# Editing a nanobody against a DUF2442 domain-containing protein

The target is a DUF2442 domain-containing protein from the Bacteroidota/Chlorobiota group.

Target sequence: MYKKLQHSIHKITSVKVVGPYQLDIRFSDNERKLIDFRPVLSREMYAPLRDVTFFNQVTLDKEVHTIVWPNGADFEPTLLYNWEEYKEELIQRARE

Starting nanobody, numbered sequentially along the chain: QVQLQESGGGLVQAGGSLRLSCAASGSIDNINTMGWYRQAPGKEREFVAGITSKGSTNYADSVKGRFTISRDNAKNTVYLQMNSLKPEDTAVYYCAVDNNPFFRLAQLIERSVDYWGQGTQVTVSS

Predicted complex (target, then binder):
């Protein structure tokens, strides 16, 4: 069972690839999150994202204010906003 | 915990249609991808179709164009419309739910399924 997400609404307004598996994500409240996804991508559900060329194809879905990959996958924006609170859980699940 | 109630299975002649439903209840706050697996006698369980809370869908190649998955988020219910049924579709169909609030993927990965239904039999006679 995953840890509950906070009940805040967070809209993503831009995404930029700034390194291998590294994204600079900006939110509507002007918060900026620099996130390294590499430690969390080992589980099977993330397999396409481990290809850095595919990872770099991430885009902003302006209708729903999320980042999305070409296969339709996305991460919940509240998770990305609170990454430091959740990353250890994601890393532990990656080892399982 | 999450309970899954499947319905809509049965016996149908080849070329016919069935509509499966699966309603989720209980601790449903983090339900994301809902979908269906199936298992024919003597075979491994296989993915059929999935749909995320945002409406993204994925289908096994063997059912594309014949099956349509949909969901009603207000009722936490997923539907599988199965048209042009073939004897090869005969199987127990299992509702499957991924209770992952972090990541959405319509291709429901078996190892990531948190809850399984009890299964409903679909039998397609030739």
């Amino acid at each position: 069972m995953y840890k509950k997400l906070q009940h805040s609404i967070h809209k993503i307004t831009s995404v930029k690839v700034v390194g291998p598996y590294q994204l600079d994500i900006r939110f509507s409240d002007n918060e900026r999150k620099l996130i390294d996804f590499r430690p969390v991508l080992s589980r099977e559900m993330y397999a396409p994202l481990r290809d850095v060329t595919f990872f770099n194809q991430v885009t902003l879905d302006k209708e729903v204010h999320t980042i999305v990959w070409p296969n339709g996958a996305d991460f919940e924006p509240t998770l990305l906003y609170n990454w430091e609170e959740y990353k250890e859980e994601l890393i532990q699940r990656a080892r399982e | 915990q999450v309970q899954l109630q499947e319905s809509g299975g049965g016996l149908v002649q080849a070329g016919g249609s069935l509509r499966l439903s699966c309603a989720a209840s209980g601790s449903i706050d983090n339900i994301n991808t809902m979908g269906w697996y199936r298992q024919a006698p003597g075979k491994e369980r296989e993915f059929v179709a999935g749909i995320t809370s945002k409406g993204s869908t994925n289908y096994a190649d063997s059912v594309k164009g014949r099956f349509t998955i949909s969901r009603d988020n207000a009722k936490n219910t997923v539907y599988l419309q199965m048209n042009s049924l073939k004897p090869e579709d005969t199987a127990v169909y299992y509702c499957a739910v991924d209770n992952n609030p972090f990541f959405r993927l319509a291709q429901l990965i078996e190892r990531s399924v948190d809850y399984w239904g009890q299964g409903t039999q679909v039998t397609v006679s030739s």

All structures and outcomes here are computed predictions, and none comes from a measurement.

## Mutant 1: K54F

The edit K54F, in the nanobody's CDR2, gives a mutant predicted to bind much more weakly than the starting design, which remains the baseline. K54 only grazes target D74, yet with phenylalanine there the complex cannot be modelled reliably. So slight a contact explains little, although a positive charge may suit this acidic neighborhood better than a bulky ring.

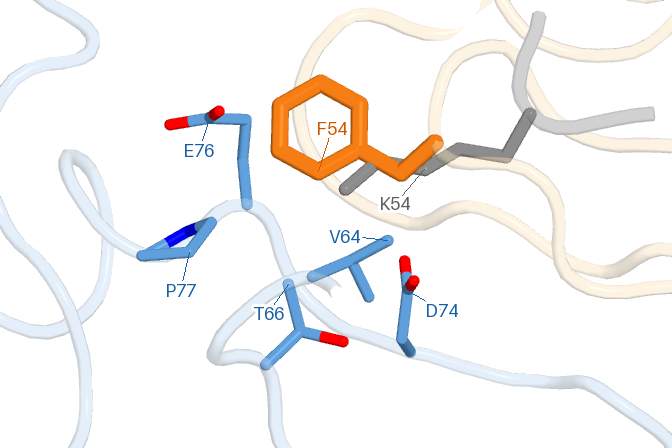
K54F is shown with target T66, D74 and E76, with the old side chain gray, the new one orange and target residues blue. These views use one predicted model apiece and draw its polar contacts as dashes; the discussion ignores those that don't recur across predictions.

## Mutant 2: F102Y

With F102Y in CDR3, the nanobody is predicted to bind more tightly, and this mutant becomes the baseline. Both rings lie against target Y2, L5, L79, Y86, E89 and L90, and both residues form a main-chain hydrogen bond with target E76. Tyrosine adds hydrogen bonds to target E89 and the backbone of target K3. Its hydroxyl probably satisfies polar groups bordering a hydrophobic site, outweighing the contact that binder P101 loses with target L5.

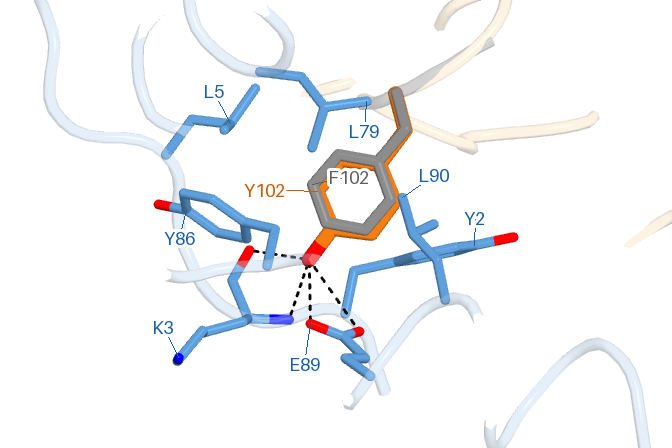
F102Y is shown among target Y2, K3, L5, L79, Y86, E89 and L90.

## Mutant 3: F103L

Next along CDR3, F103L makes predicted binding much weaker and is discarded. Phenylalanine touches target M45, Y46, L49, A73, D74 and F75, whereas leucine reaches only Y46, D74 and F75. Binder L105 also loses target M45. Hydrophobicity alone seems insufficient where a broad, flat ring spans helix and strand residues of the target.

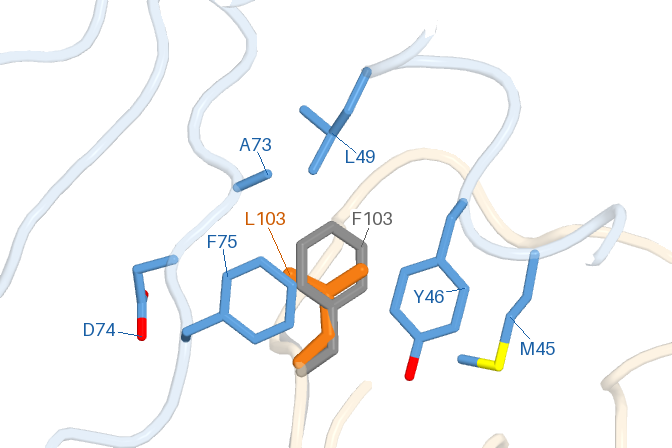
F103L is shown with target M45, Y46, L49, A73, D74 and F75.

## Mutant 4: Y102L and R104Y

This mutant combines Y102L and R104Y in CDR3 and is predicted to bind far more weakly than the baseline. No reliable arrangement emerges, so its new contacts are unknown. The edits remove both the hydrogen-bonding ring at 102 and the charge that pairs with target D74 and E76. Either could matter, and neither edit is kept.

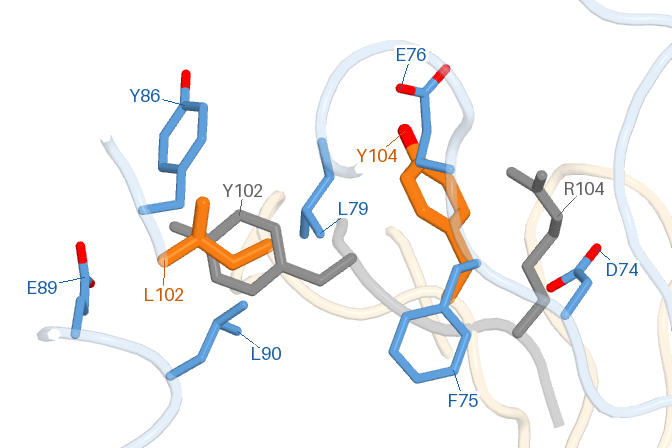
Y102L and R104Y appear beside target D74, E76, Y86 and E89.

## Mutant 5: Y102F and I109L

Pairing the reversion Y102F with I109L, also in CDR3, gives much weaker predicted binding, so the baseline stands. Position 102 loses its hydrogen bond to target K3 and all contact with target E89. Leucine at 109 touches target E44 and M45 as isoleucine does, while binder L105 trades target M45 for A73. The missing hydroxyl is a plausible cause, but altered packing may contribute.

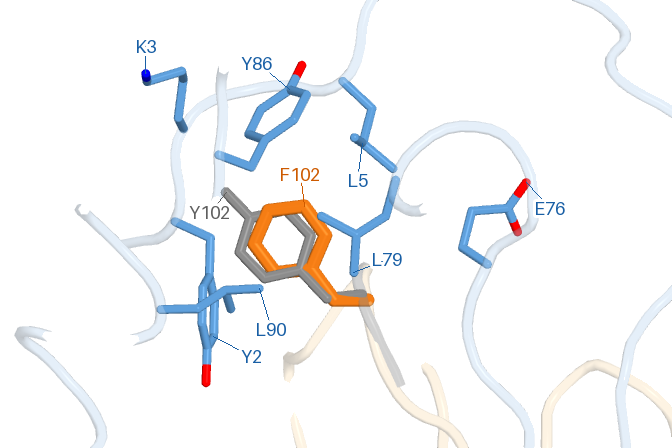
Y102F is drawn with target Y2, K3, L5, L79 and Y86.

## Mutant 6: D98M and R104N

The CDR3 edits D98M and R104N together are predicted to tighten binding, and both enter the baseline. D98 has no stable target contact, while methionine brushes target M45. Asparagine at 104 keeps the main-chain bond to target D74 and replaces arginine's salt bridges to target D74 and E76 with hydrogen bonds.

Elsewhere, binder K54 gains a salt bridge to target E76, binder L105 meets target A73, and binder A106 forms a main-chain bond with target G72. A shorter residue at 104 may let the loop settle along the target strand, and removing D98's charge may help near an acidic surface. Neither edit can take sole credit.

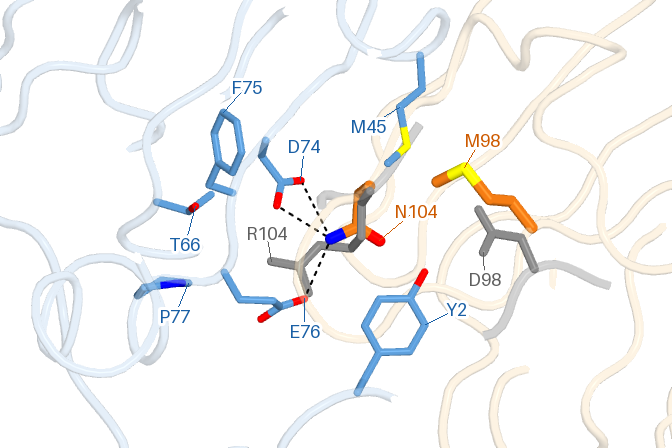
D98M and R104N are shown with target M45, D74 and E76.

## Mutant 7: I109P and S112A

Late in CDR3, I109P and S112A yield a mutant expected to bind much more weakly, and both are dropped. Isoleucine rests on target E44 and M45, but proline retains only M45. Serine and alanine at 112 both merely skim that methionine. Proline may also distort the loop by restricting its backbone, though its effect is not isolated.

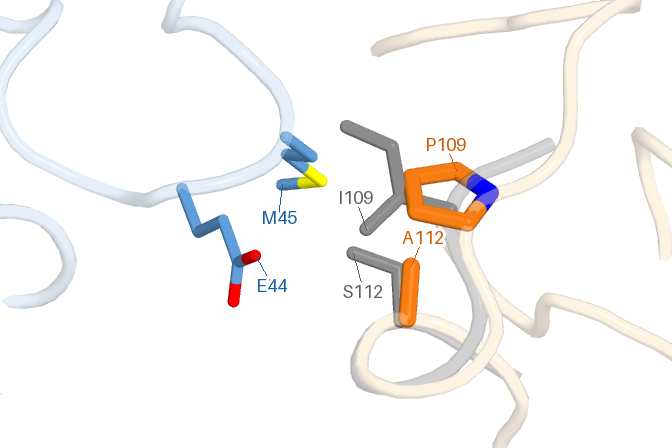
I109P and S112A appear with target E44 and M45.

## Mutant 8: A106V

Predicted binding is far weaker with the CDR3 edit A106V, so alanine stays. Valine still touches target G72 but loses the main-chain hydrogen bond to it. Binder Q107 loses its main-chain bond and packing with target N71, and binder L105 loses target M45. A new hydrogen bond from binder N32 to target E76 does not compensate. The branched side chain probably keeps the two backbones from approaching closely.

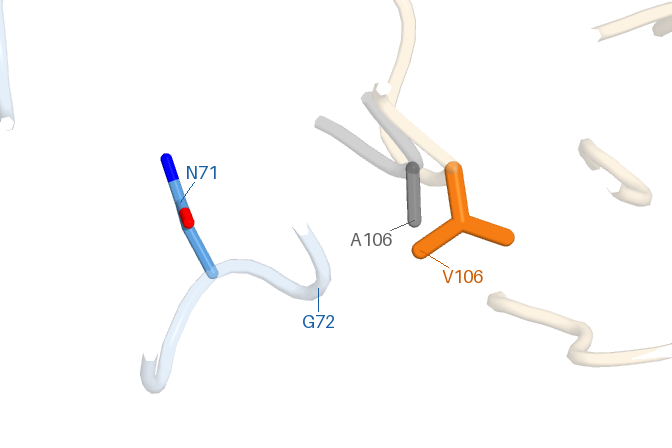
A106V is shown next to target N71 and G72.

## Mutant 9: S56T and F103H

A mutant carrying S56T in CDR2 and F103H in CDR3 is predicted to bind much more weakly and is set aside. Its placement on the target is uncertain. In the baseline, S56 only brushes target V68 and G72, whereas F103 is extensively packed. Suspicion therefore falls on the smaller, more polar histidine, although this pair alone cannot establish that.

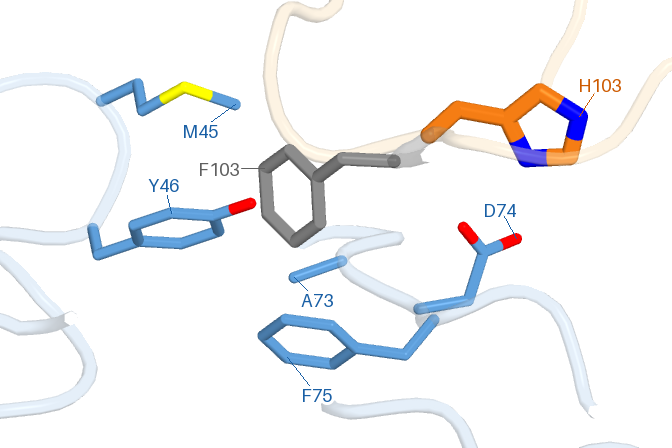
F103H is drawn among target M45, Y46, A73, D74 and F75.

## Mutant 10: D29E and S56T

When S56T is combined with D29E in CDR1, the nanobody is predicted to bind more tightly, giving a new baseline. Neither acid at 29 holds a stable target contact, and T56 only grazes target G72, so direct contacts do not explain the gain. Binder N32 gains a hydrogen bond to target E76 and binder S112 settles against target M45, suggesting a small repositioning. Tolerance of T56 here further implicates F103H in mutant 9.

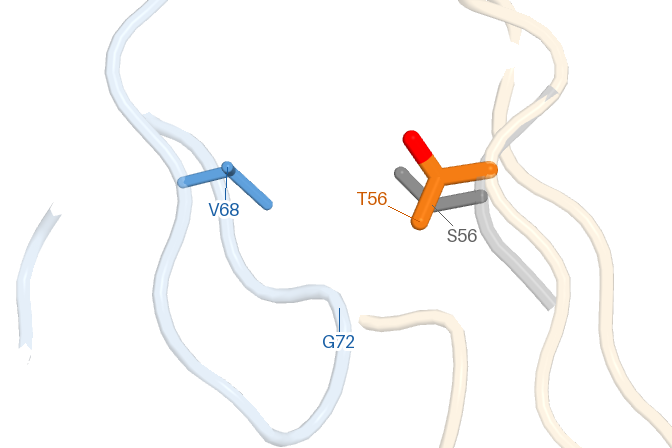
S56T is shown near target V68 and G72.

## Mutant 11: Y102K

The CDR3 edit Y102K greatly weakens predicted binding and is rejected. No dependable complex is obtained. Lysine could in principle pair with target E89, but a flexible, charged chain is probably a poor substitute for a ring lying against target L5, L79, Y86 and L90.

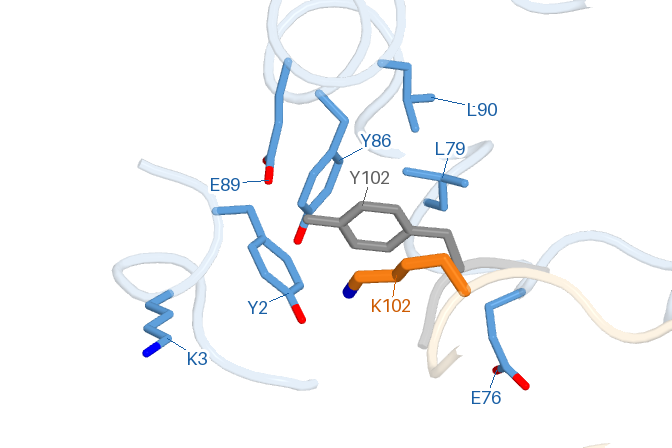
Y102K appears with target Y2, L79, Y86, E89 and L90.

## Mutant 12: N100D

With N100D in CDR3, predicted binding is about the same, and the baseline keeps asparagine. Aspartate preserves the contact with target Y2 and adds packing on target M45 and a salt bridge to target R43. Binder F103 also reaches target L49. These additions bring no clear benefit, perhaps because stripping water from the charged group offsets them.

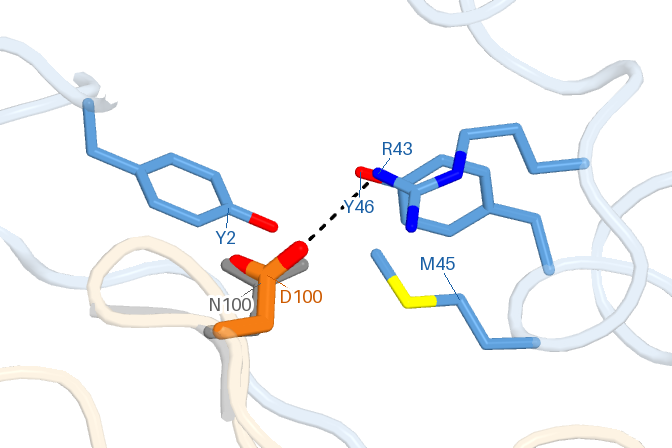
N100D is shown with target Y2, R43, M45 and Y46.

## Mutant 13: N30S

In CDR1, N30S leaves predicted binding essentially unchanged and is not adopted. Asparagine leans on target Y2, while the shorter serine has no lasting contact. This interaction appears dispensable, possibly because several CDR3 residues also touch that tyrosine.

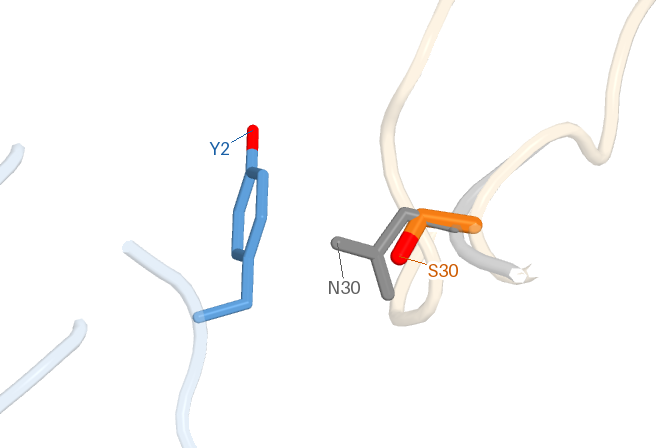
N30S is drawn beside target Y2.

## Mutant 14: N100S and F103I

Together, the CDR3 edits N100S and F103I are predicted to make the nanobody bind far more weakly, and neither is retained. The mutant cannot be placed with confidence. Serine may reduce contact with target Y2, but the likelier problem is losing the ring that lies against target M45, Y46 and F75, as in mutant 3.

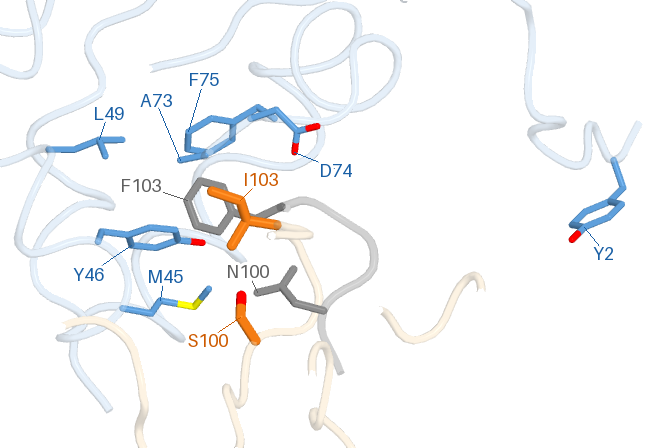
N100S and F103I appear with target Y2, M45, Y46 and F75.

## Mutant 15: Y102F and N104R

Restoring two starting CDR3 residues through Y102F and N104R gives a mutant predicted to bind about as tightly as the baseline, which stays. F102 keeps the ring contacts but loses the hydrogen bonds to target K3 and E89. R104 regains salt bridges to target D74 and E76, while binder K54 loses its own and binder N32 loses its bond to target E76.

Binder T56 now rests on target G72, and binder N100 hydrogen-bonds to target Y2. These exchanges may roughly cancel, which suggests that the value of the hydroxyl at 102 depends on the surrounding sequence.

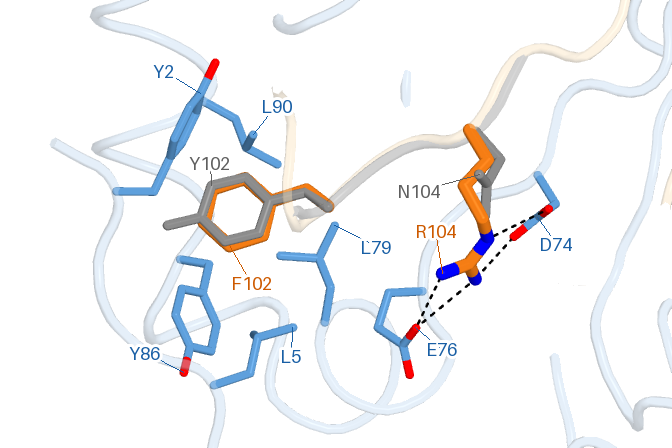
Y102F and N104R are shown with target Y2, D74, E76 and Y86.

## Mutant 16: Y102L and N104F

Introducing Y102L and N104F into CDR3 leads to much weaker predicted binding, so the baseline is unchanged. There is no trustworthy model of the new contacts. As in mutant 4, position 102 loses its ring while position 104 gains one beside target D74. Phenylalanine's side chain cannot hydrogen-bond to that acid, but the two effects cannot be separated.

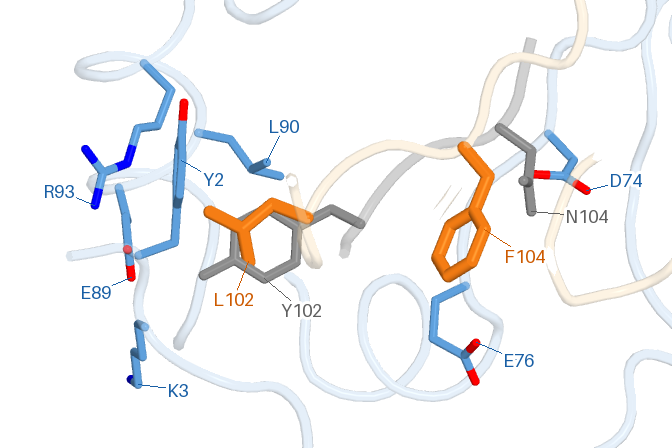
Y102L and N104F are drawn with target Y2, D74, E76 and E89.

## Mutant 17: L105F

The CDR3 mutant L105F is expected to bind much more weakly, and leucine is kept. Leucine lies against target M45 and A73, whereas phenylalanine contacts target N71 and A73. Binder A106 loses both its packing and its main-chain bond with target G72, and binder N32 loses its bond to target E76. The larger ring seems to push the loop off the target strand.

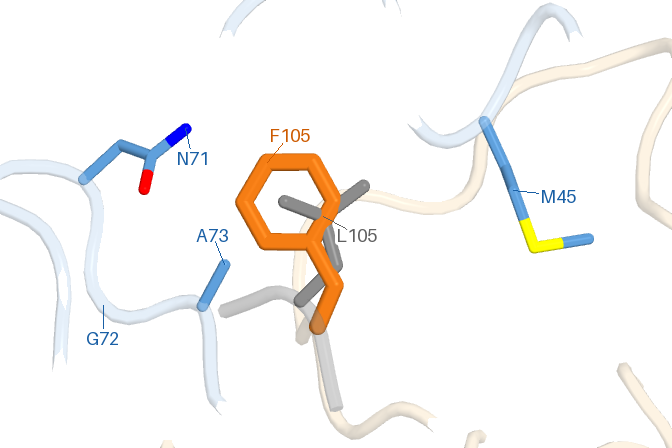
L105F is shown among target M45, N71, G72 and A73.

## What the target wants from a binder

The best design is mutant 10, which carries D29E, S56T, D98M, F102Y and R104N. It is predicted to bind much more tightly than the starting nanobody, with a confidently modelled interface.

Final sequence: QVQLQESGGGLVQAGGSLRLSCAASGSIENINTMGWYRQAPGKEREFVAGITSKGTTNYADSVKGRFTISRDNAKNTVYLQMNSLKPEDTAVYYCAVMNNPYFNLAQLIERSVDYWGQGTQVTVSS

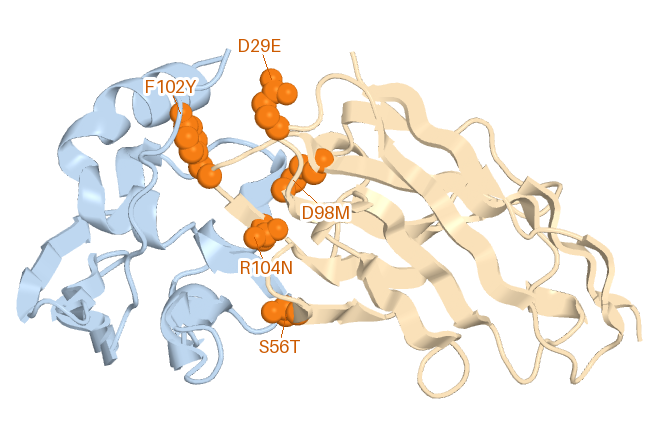
The final complex shows the target in pale blue, the binder in pale orange and side chains that differ from the start as orange spheres.

CDR3 carries most of the interface, and the predictions favor two adjacent aromatic residues there. Binder position 102 suits tyrosine, which combines hydrophobic packing with hydrogen bonds to target K3 and E89, although phenylalanine serves in some combinations. Position 103 favors phenylalanine against target M45, Y46 and F75.

Facing the target's acidic D74 and E76, the predictions favor positive or hydrogen-bond-donating side chains: lysine at binder position 54 and asparagine or arginine at 104. Binder residues 104, 106 and 107 pair their backbones with target D74, G72 and N71, an arrangement that appears to need leucine at 105 and a small alanine at 106. Isoleucine at 109 covers target E44 and M45, while binder positions 30 and 100 tolerate some change.

The predictions argue against adding bulk at 105 or 106, replacing F103, or removing the ring at 102 or the charge at 54. Aromatic residues at 104 and leucine or proline at 109 also look unfavorable, although that evidence comes only from paired edits.